The target is a bacterial DUF5678 domain-containing protein.

Target sequence: MSKKELFEKNLVLTTEFSRYVLEHPEVAEQIPKDAVVVILPEYDQEIAGENLKVAEARREKNQPMILVRVKRLAPPRKSRLIRPIVEMVPA

Starting binder sequence: SEEEEEEELAARIQREMEDFRRSMSDMIAQAKDEEVKRLLKEKKPVDDELLDRISAMPLKERAKALSVINSAFEQIIVLFEMLKEEEEQ

Structure prediction before any mutation:
Amino acid sequence: MSKKELFEKNLVLTTEFSRYVLEHPEVAEQIPKDAVVVILPEYDQEIAGENLKVAEARREKNQPMILVRVKRLAPPRKSRLIRPIVEMVPA
Amino acid sequence: SEEEEEEELAARIQREMEDFRRSMSDMIAQAKDEEVKRLLKEKKPVDDELLDRISAMPLKERAKALSVINSAFEQIIVLFEMLKEEEEQ
């Protein structure tokens, strides 16, 4: 896996985690102030393995680590069209 | 006093939000890959919409949410530095 792909995938994960925290403030109560937070997508073990490797490398002595395990991502937002009418104009 | 504590917390939160904006701007300026630059310009992990939503929260919840988001963002900073080192080779 390229470093570019790893970065791009993690940018999406971190964005979605940030949004989740805002929608679910109780999550913030579970995470210590100085923790290393690492997101582990269970559906992509190569990304999860690389993420954990990087997190362990930057973790300081006695620093807590919080694992955010993600089973799947919800699909991207669906179309905003609500029950459009599709009509053919014959030739 | 309670008023002084709230003022200090609000000032700290404001500085942290400004640091987030600066970090994203710096990454955009440093990115050489146009696809990476485009993703960063959308400011998905730390953008004006996210910061506005944080600012609408009660002060203590705001600090906690920002702290967690900041912690998650540290991984992104490290991955970006690794990507930059690869591009320089």

All structures and outcomes described here are computed predictions, not measurements.

## Candidate 1

Our model suggests that the binder swap M17→I enhances recognition of the target. Neither side chain at this helix 1 position makes steady contact with the target. Binder V36 newly touches target E8, but the contacts do not clearly explain the gain. This candidate becomes the baseline.

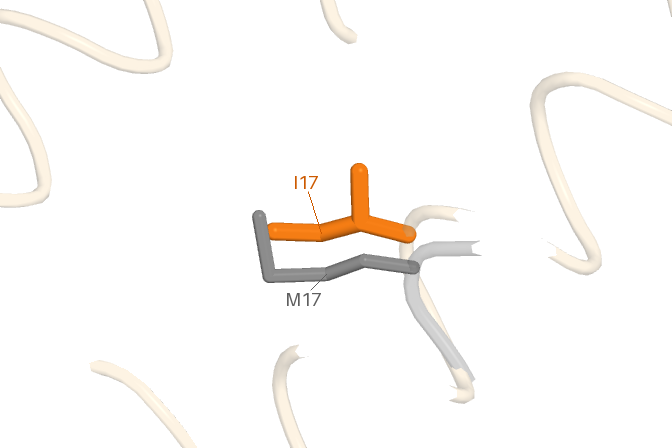
M17→I, with no target residue near enough to draw; close-ups show old side chains in gray, new ones in orange and target residues in blue. These views use one predicted model apiece and draw its polar contacts as dashes; the text goes by what most predictions agree on, which may be fewer bonds.

## Candidate 2

Adding D47→M and A65→V should make binding tighter. In helix 2, D47 has no steady partner, whereas methionine lies against target T15 and S18. In helix 3, A65 only grazes target V21, L22 and A28, whereas valine rests on V21 and P25. Binder L39 also reaches target V12, and binder K43 and V46 reach T15.

The added nonpolar contact plausibly outweighs the losses: binder R53's salt bridge to target E23, and binder K64's contact with A28 and hydrogen bond to the I31 backbone. Neither swap can be credited alone, and both join the baseline.

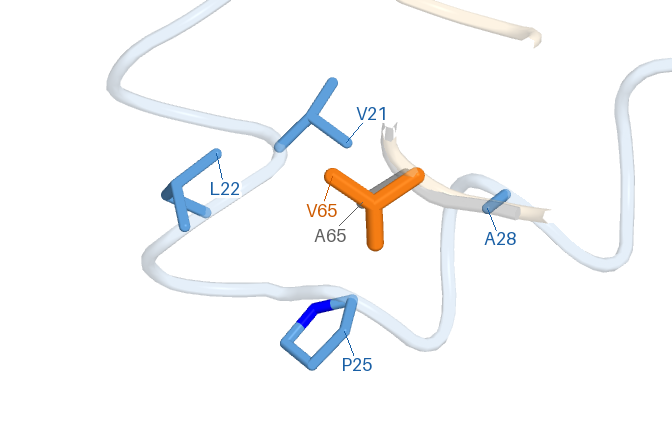
A65→V with target V21, L22, P25 and A28.

## Candidate 3

Predicted binding by the V36→P, K43→I variant resembles that of the baseline. In helix 2, proline retains valine's contacts with target K4, F7 and E8. Isoleucine keeps lysine's contacts with target L11 and T15 but not V12, suggesting that the charge is dispensable. The baseline stands.

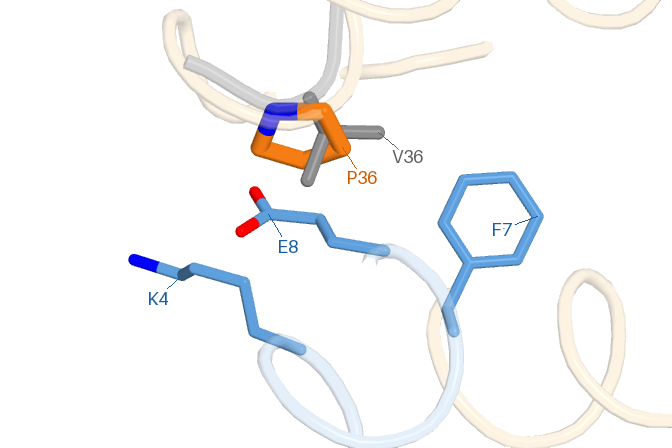
V36→P with target K4, F7 and E8.

## Candidate 4

The binder bearing V78→T and F80→Y is expected to stick about as well as the baseline. In helix 3, threonine keeps valine's contact with target R58 and adds V54, while tyrosine meets target F7 as phenylalanine does. Both sites appear to accept a hydroxyl group, but neither swap is kept.

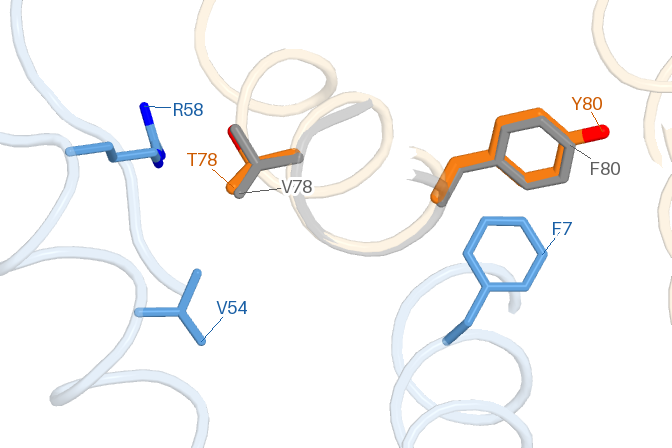
V78→T and F80→Y with target F7, V54 and R58.

## Candidate 5

With R53→F and I69→L, predicted affinity stays about where it was. In helix 2, R53 leans on target L22, which phenylalanine only brushes. In helix 3, leucine extends isoleucine's contact with target S18 to V21 and L22, while binder V65 loses V21. Contact seems to be redistributed, and the baseline is unchanged.

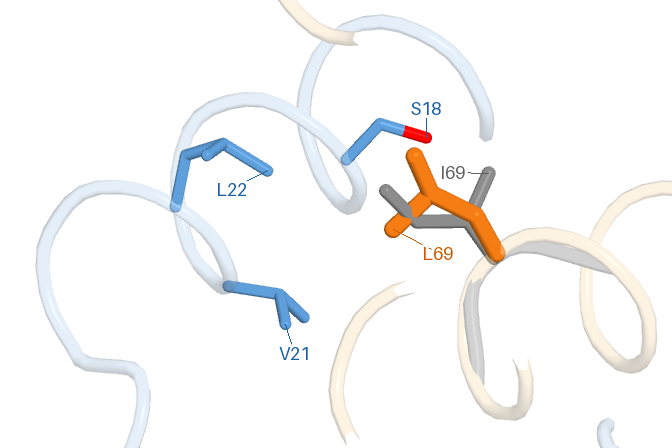
I69→L with target S18, V21 and L22.

## Candidate 6

Our model suggests that M82→L has little effect on recognition. Both residues touch target K3 and V54 from helix 3, so the two similarly sized nonpolar side chains appear interchangeable. M82 stays.

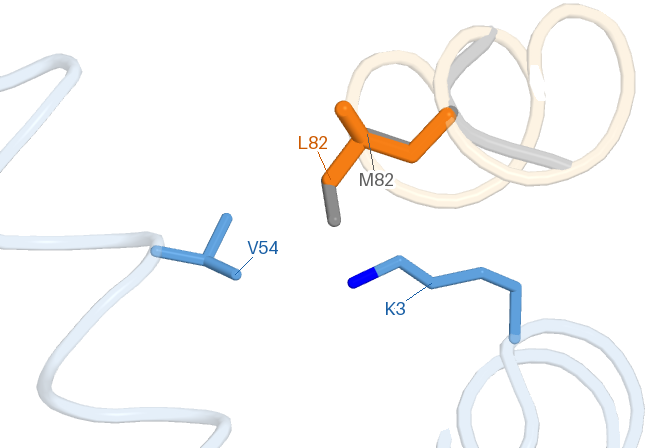
M82→L with target K3 and V54.

## Candidate 7

Adding V46→Y should leave binding much the same. Valine in helix 2 touches only target T15. Tyrosine keeps that contact, lies against R19 and hydrogen-bonds to E16 and R19. These bonds may merely replace ones made with water, and the swap is not retained.

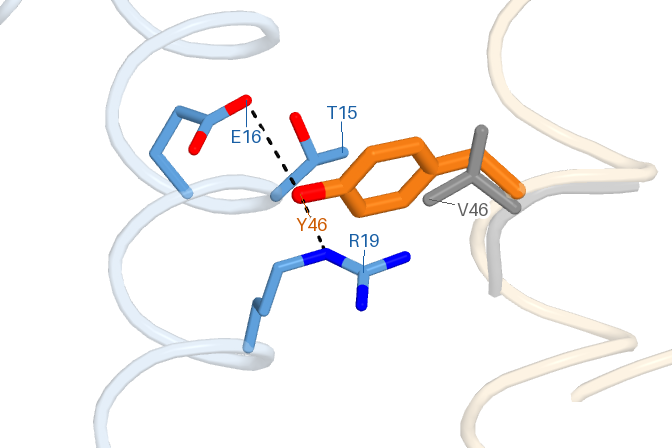
V46→Y with target T15, E16 and R19.

## Candidate 8

Modelled binding by the M47→F variant is comparable to the baseline's. The ring covers target T14 and T15 in place of methionine's T15 and S18, while binder F73 loses target L11 and T14, and binder L39 loses V12. The ring may partly take over from F73 without adding coverage. M47 remains.

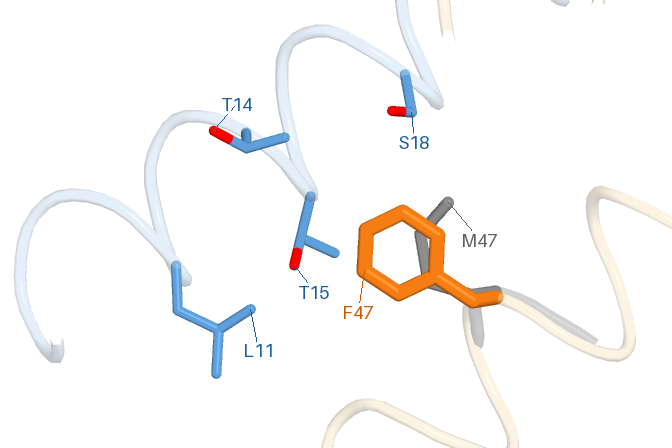
M47→F with target L11, T14, T15 and S18.

## Candidate 9

The binder bearing V68→T is predicted to hold the target about as well as the baseline. Valine in helix 3 sits against a nonpolar patch of target F17, V21, A28 and I31. Threonine keeps all but I31, and its similar shape probably makes up for its polarity. V68 stays.

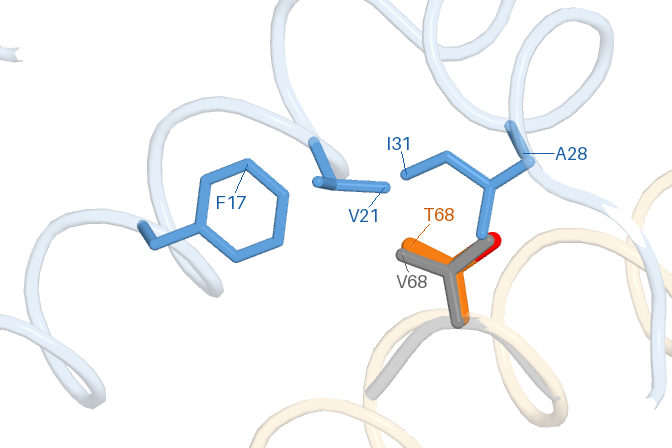
V68→T with target F17, V21, A28 and I31.

## Candidate 10

With L39→H and V68→A, computed affinity is essentially unchanged. In helix 2, leucine spans target E8, L11 and V12, whereas histidine touches only E8 and hydrogen-bonds to it. Alanine at 68 keeps target A28 and I31 but loses F17 and V21. The new bond may offset the lost contact, or these contacts may matter little. Neither swap is kept.

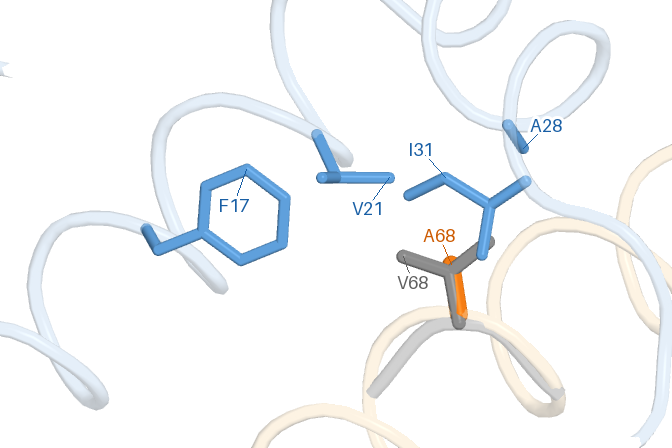
V68→A with target F17, V21, A28 and I31.

## Candidate 11

Our model suggests that L39→K leaves recognition largely unaffected. Lysine gives up leucine's contacts with target L11 and V12 but forms a salt bridge with E8. As with histidine, a polar link to this acid seems a workable substitute for nonpolar contact. L39 is retained.

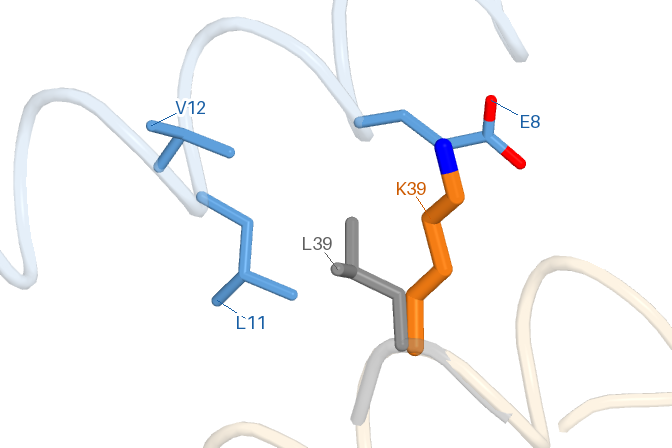
L39→K with target E8, L11 and V12.

## Candidate 12

Adding M27→Y and R53→V should make little difference to binding. Position 27 in helix 1 has no steady target contact before or after. Valine at 53 touches target L22 as arginine does, and binder V65 now reaches it too. The arginine's charge appears unnecessary, and the baseline stands.

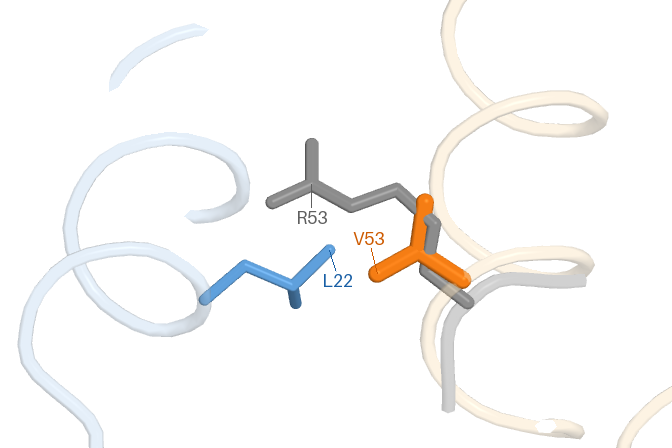
R53→V with target L22.

## Candidate 13

Predicted binding by the L79→A variant trails that of the baseline. Leucine in helix 3 fits against target L6, N10 and V54, whereas alanine touches only F7. Binder Q75 also loses its contact and hydrogen bond with target R58.

New hydrogen bonds, from binder Q75 to target N51 and from binder S67 to the K33 backbone, evidently do not compensate. Leucine's bulk probably fills a space between target helices and helps hold the neighboring contacts in place. L79 stays.

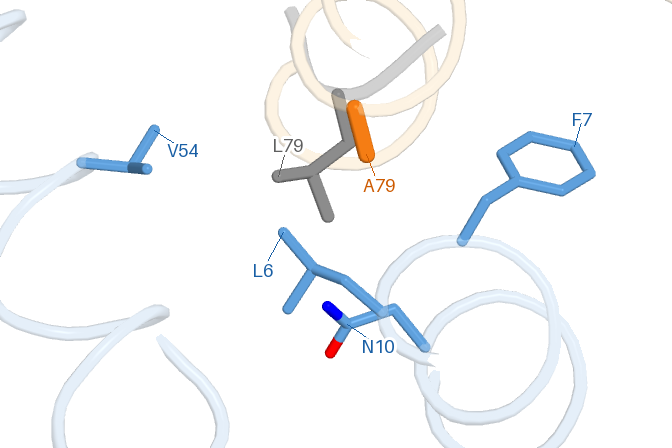
L79→A with target L6, F7, N10 and V54.

## Candidate 14

The binder bearing V36→K and V68→W is expected to stick far worse than the baseline. Lysine keeps only target F7 from valine's K4, F7 and E8. Tryptophan retains target F17, A28 and I31 but trades V21 for V27. Binder K64 loses its salt bridge to target E29, and like charges approach each other: binder R12 nears target K33, and binder E61 nears E29.

The large ring may crowd a site that accepts valine, threonine and alanine, and lysine may be repelled by target K4. The two effects cannot be separated, and both swaps are dropped.

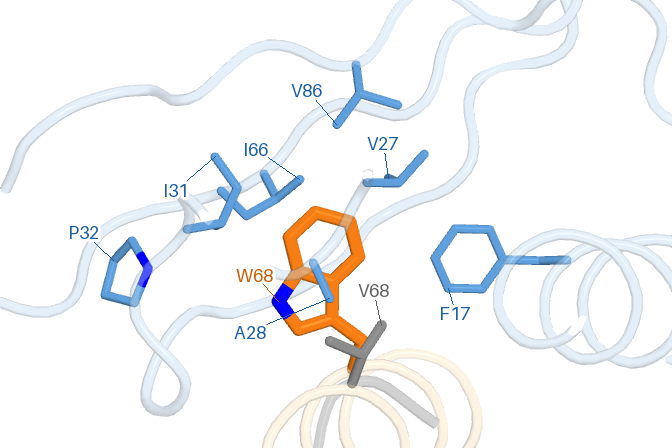
V68→W with target residues including F17, V27, A28 and I31.

## Candidate 15

With L40→M and K43→T, predicted affinity holds roughly steady. In helix 2, methionine keeps leucine's contact with target F7 but not L11. Threonine, like isoleucine earlier, keeps target L11 and T15 but not V12. The lost contacts appear peripheral, and the baseline is unchanged.

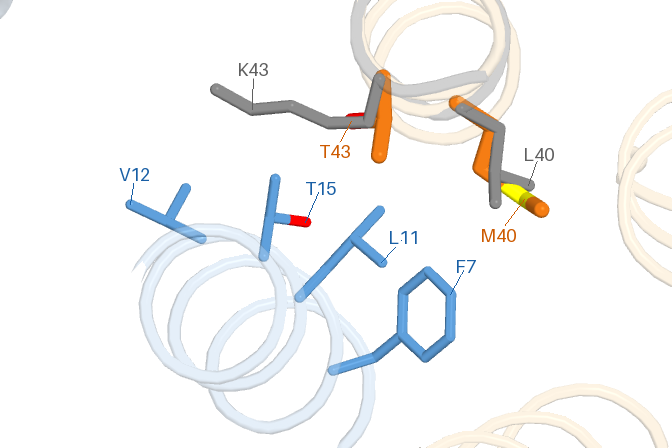
L40→M and K43→T with target F7, L11, V12 and T15.

## Candidate 16

Our model suggests that E61→Q and V65→I hardly alter recognition. In helix 3, E61 has no steady partner, and glutamine just skims target P25. Isoleucine at 65 keeps target V21 and exchanges P25 for L22, so either branched side chain seems to suit this nonpolar surface. Neither swap is carried forward.

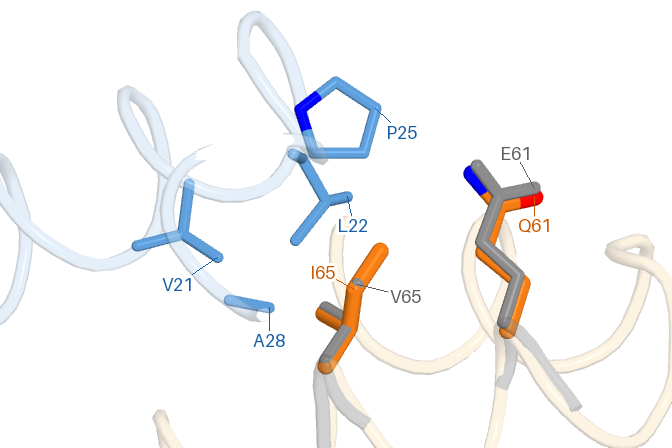
E61→Q and V65→I with target V21, L22, P25 and A28.

## Candidate 17

Adding L40→N and E86→K should leave binding about the same. Asparagine, like methionine, keeps target F7 and loses L11. Near the end of helix 3, lysine touches target K3 as glutamate does. The charge reversal has no evident cost, perhaps because the site is exposed to water. The baseline stands.

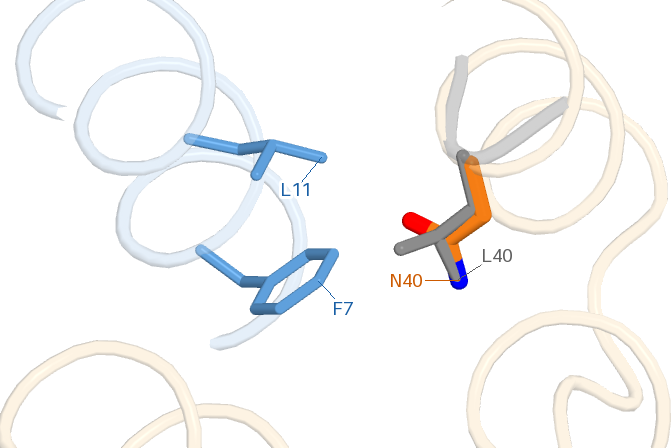
L40→N with target F7 and L11.

## Final design

The best design is candidate 2, which carries M17→I, D47→M and A65→V. It is predicted to bind far better than the starting binder, and its interface is modelled with confidence.

Final sequence: SEEEEEEELAARIQREIEDFRRSMSDMIAQAKDEEVKRLLKEKKPVMDELLDRISAMPLKERAKVLSVINSAFEQIIVLFEMLKEEEEQ

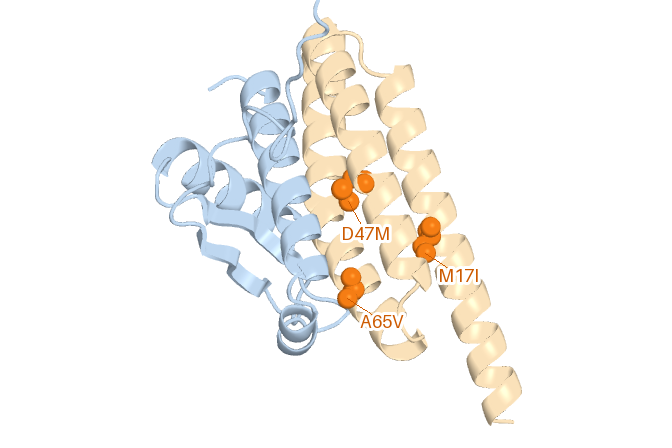
The final complex, with the target in pale blue, the binder in pale orange and side chains that differ from the start as orange spheres.

## What the predictions favor

The predictions favor broad nonpolar coverage of the target's helices by binder helices 2 and 3. Leucine at binder position 79, against target L6, N10 and V54, has the most direct support. Methionine or phenylalanine suits position 47 over target T15, and valine or isoleucine suits 65 over V21. Compact side chains fit at 36, beside target K4 and F7, and at 68, against the F17–I31 patch. Isoleucine at 17 is favored despite lying away from the target.

Binder I76 and L83 on target F7, L50 and I54 on L22, and the polar links from D33 and E35 to K4 and from E74 and Q75 to R58 also form part of the interface, although no swap tests them.

Binder positions 39, 40, 43, 46, 53 and 86 tolerate varied chemistry, and new polar bonds at 39 and 46 bring no predicted gain. The changes to avoid are shrinking L79 to alanine and combining lysine at 36 with tryptophan at 68.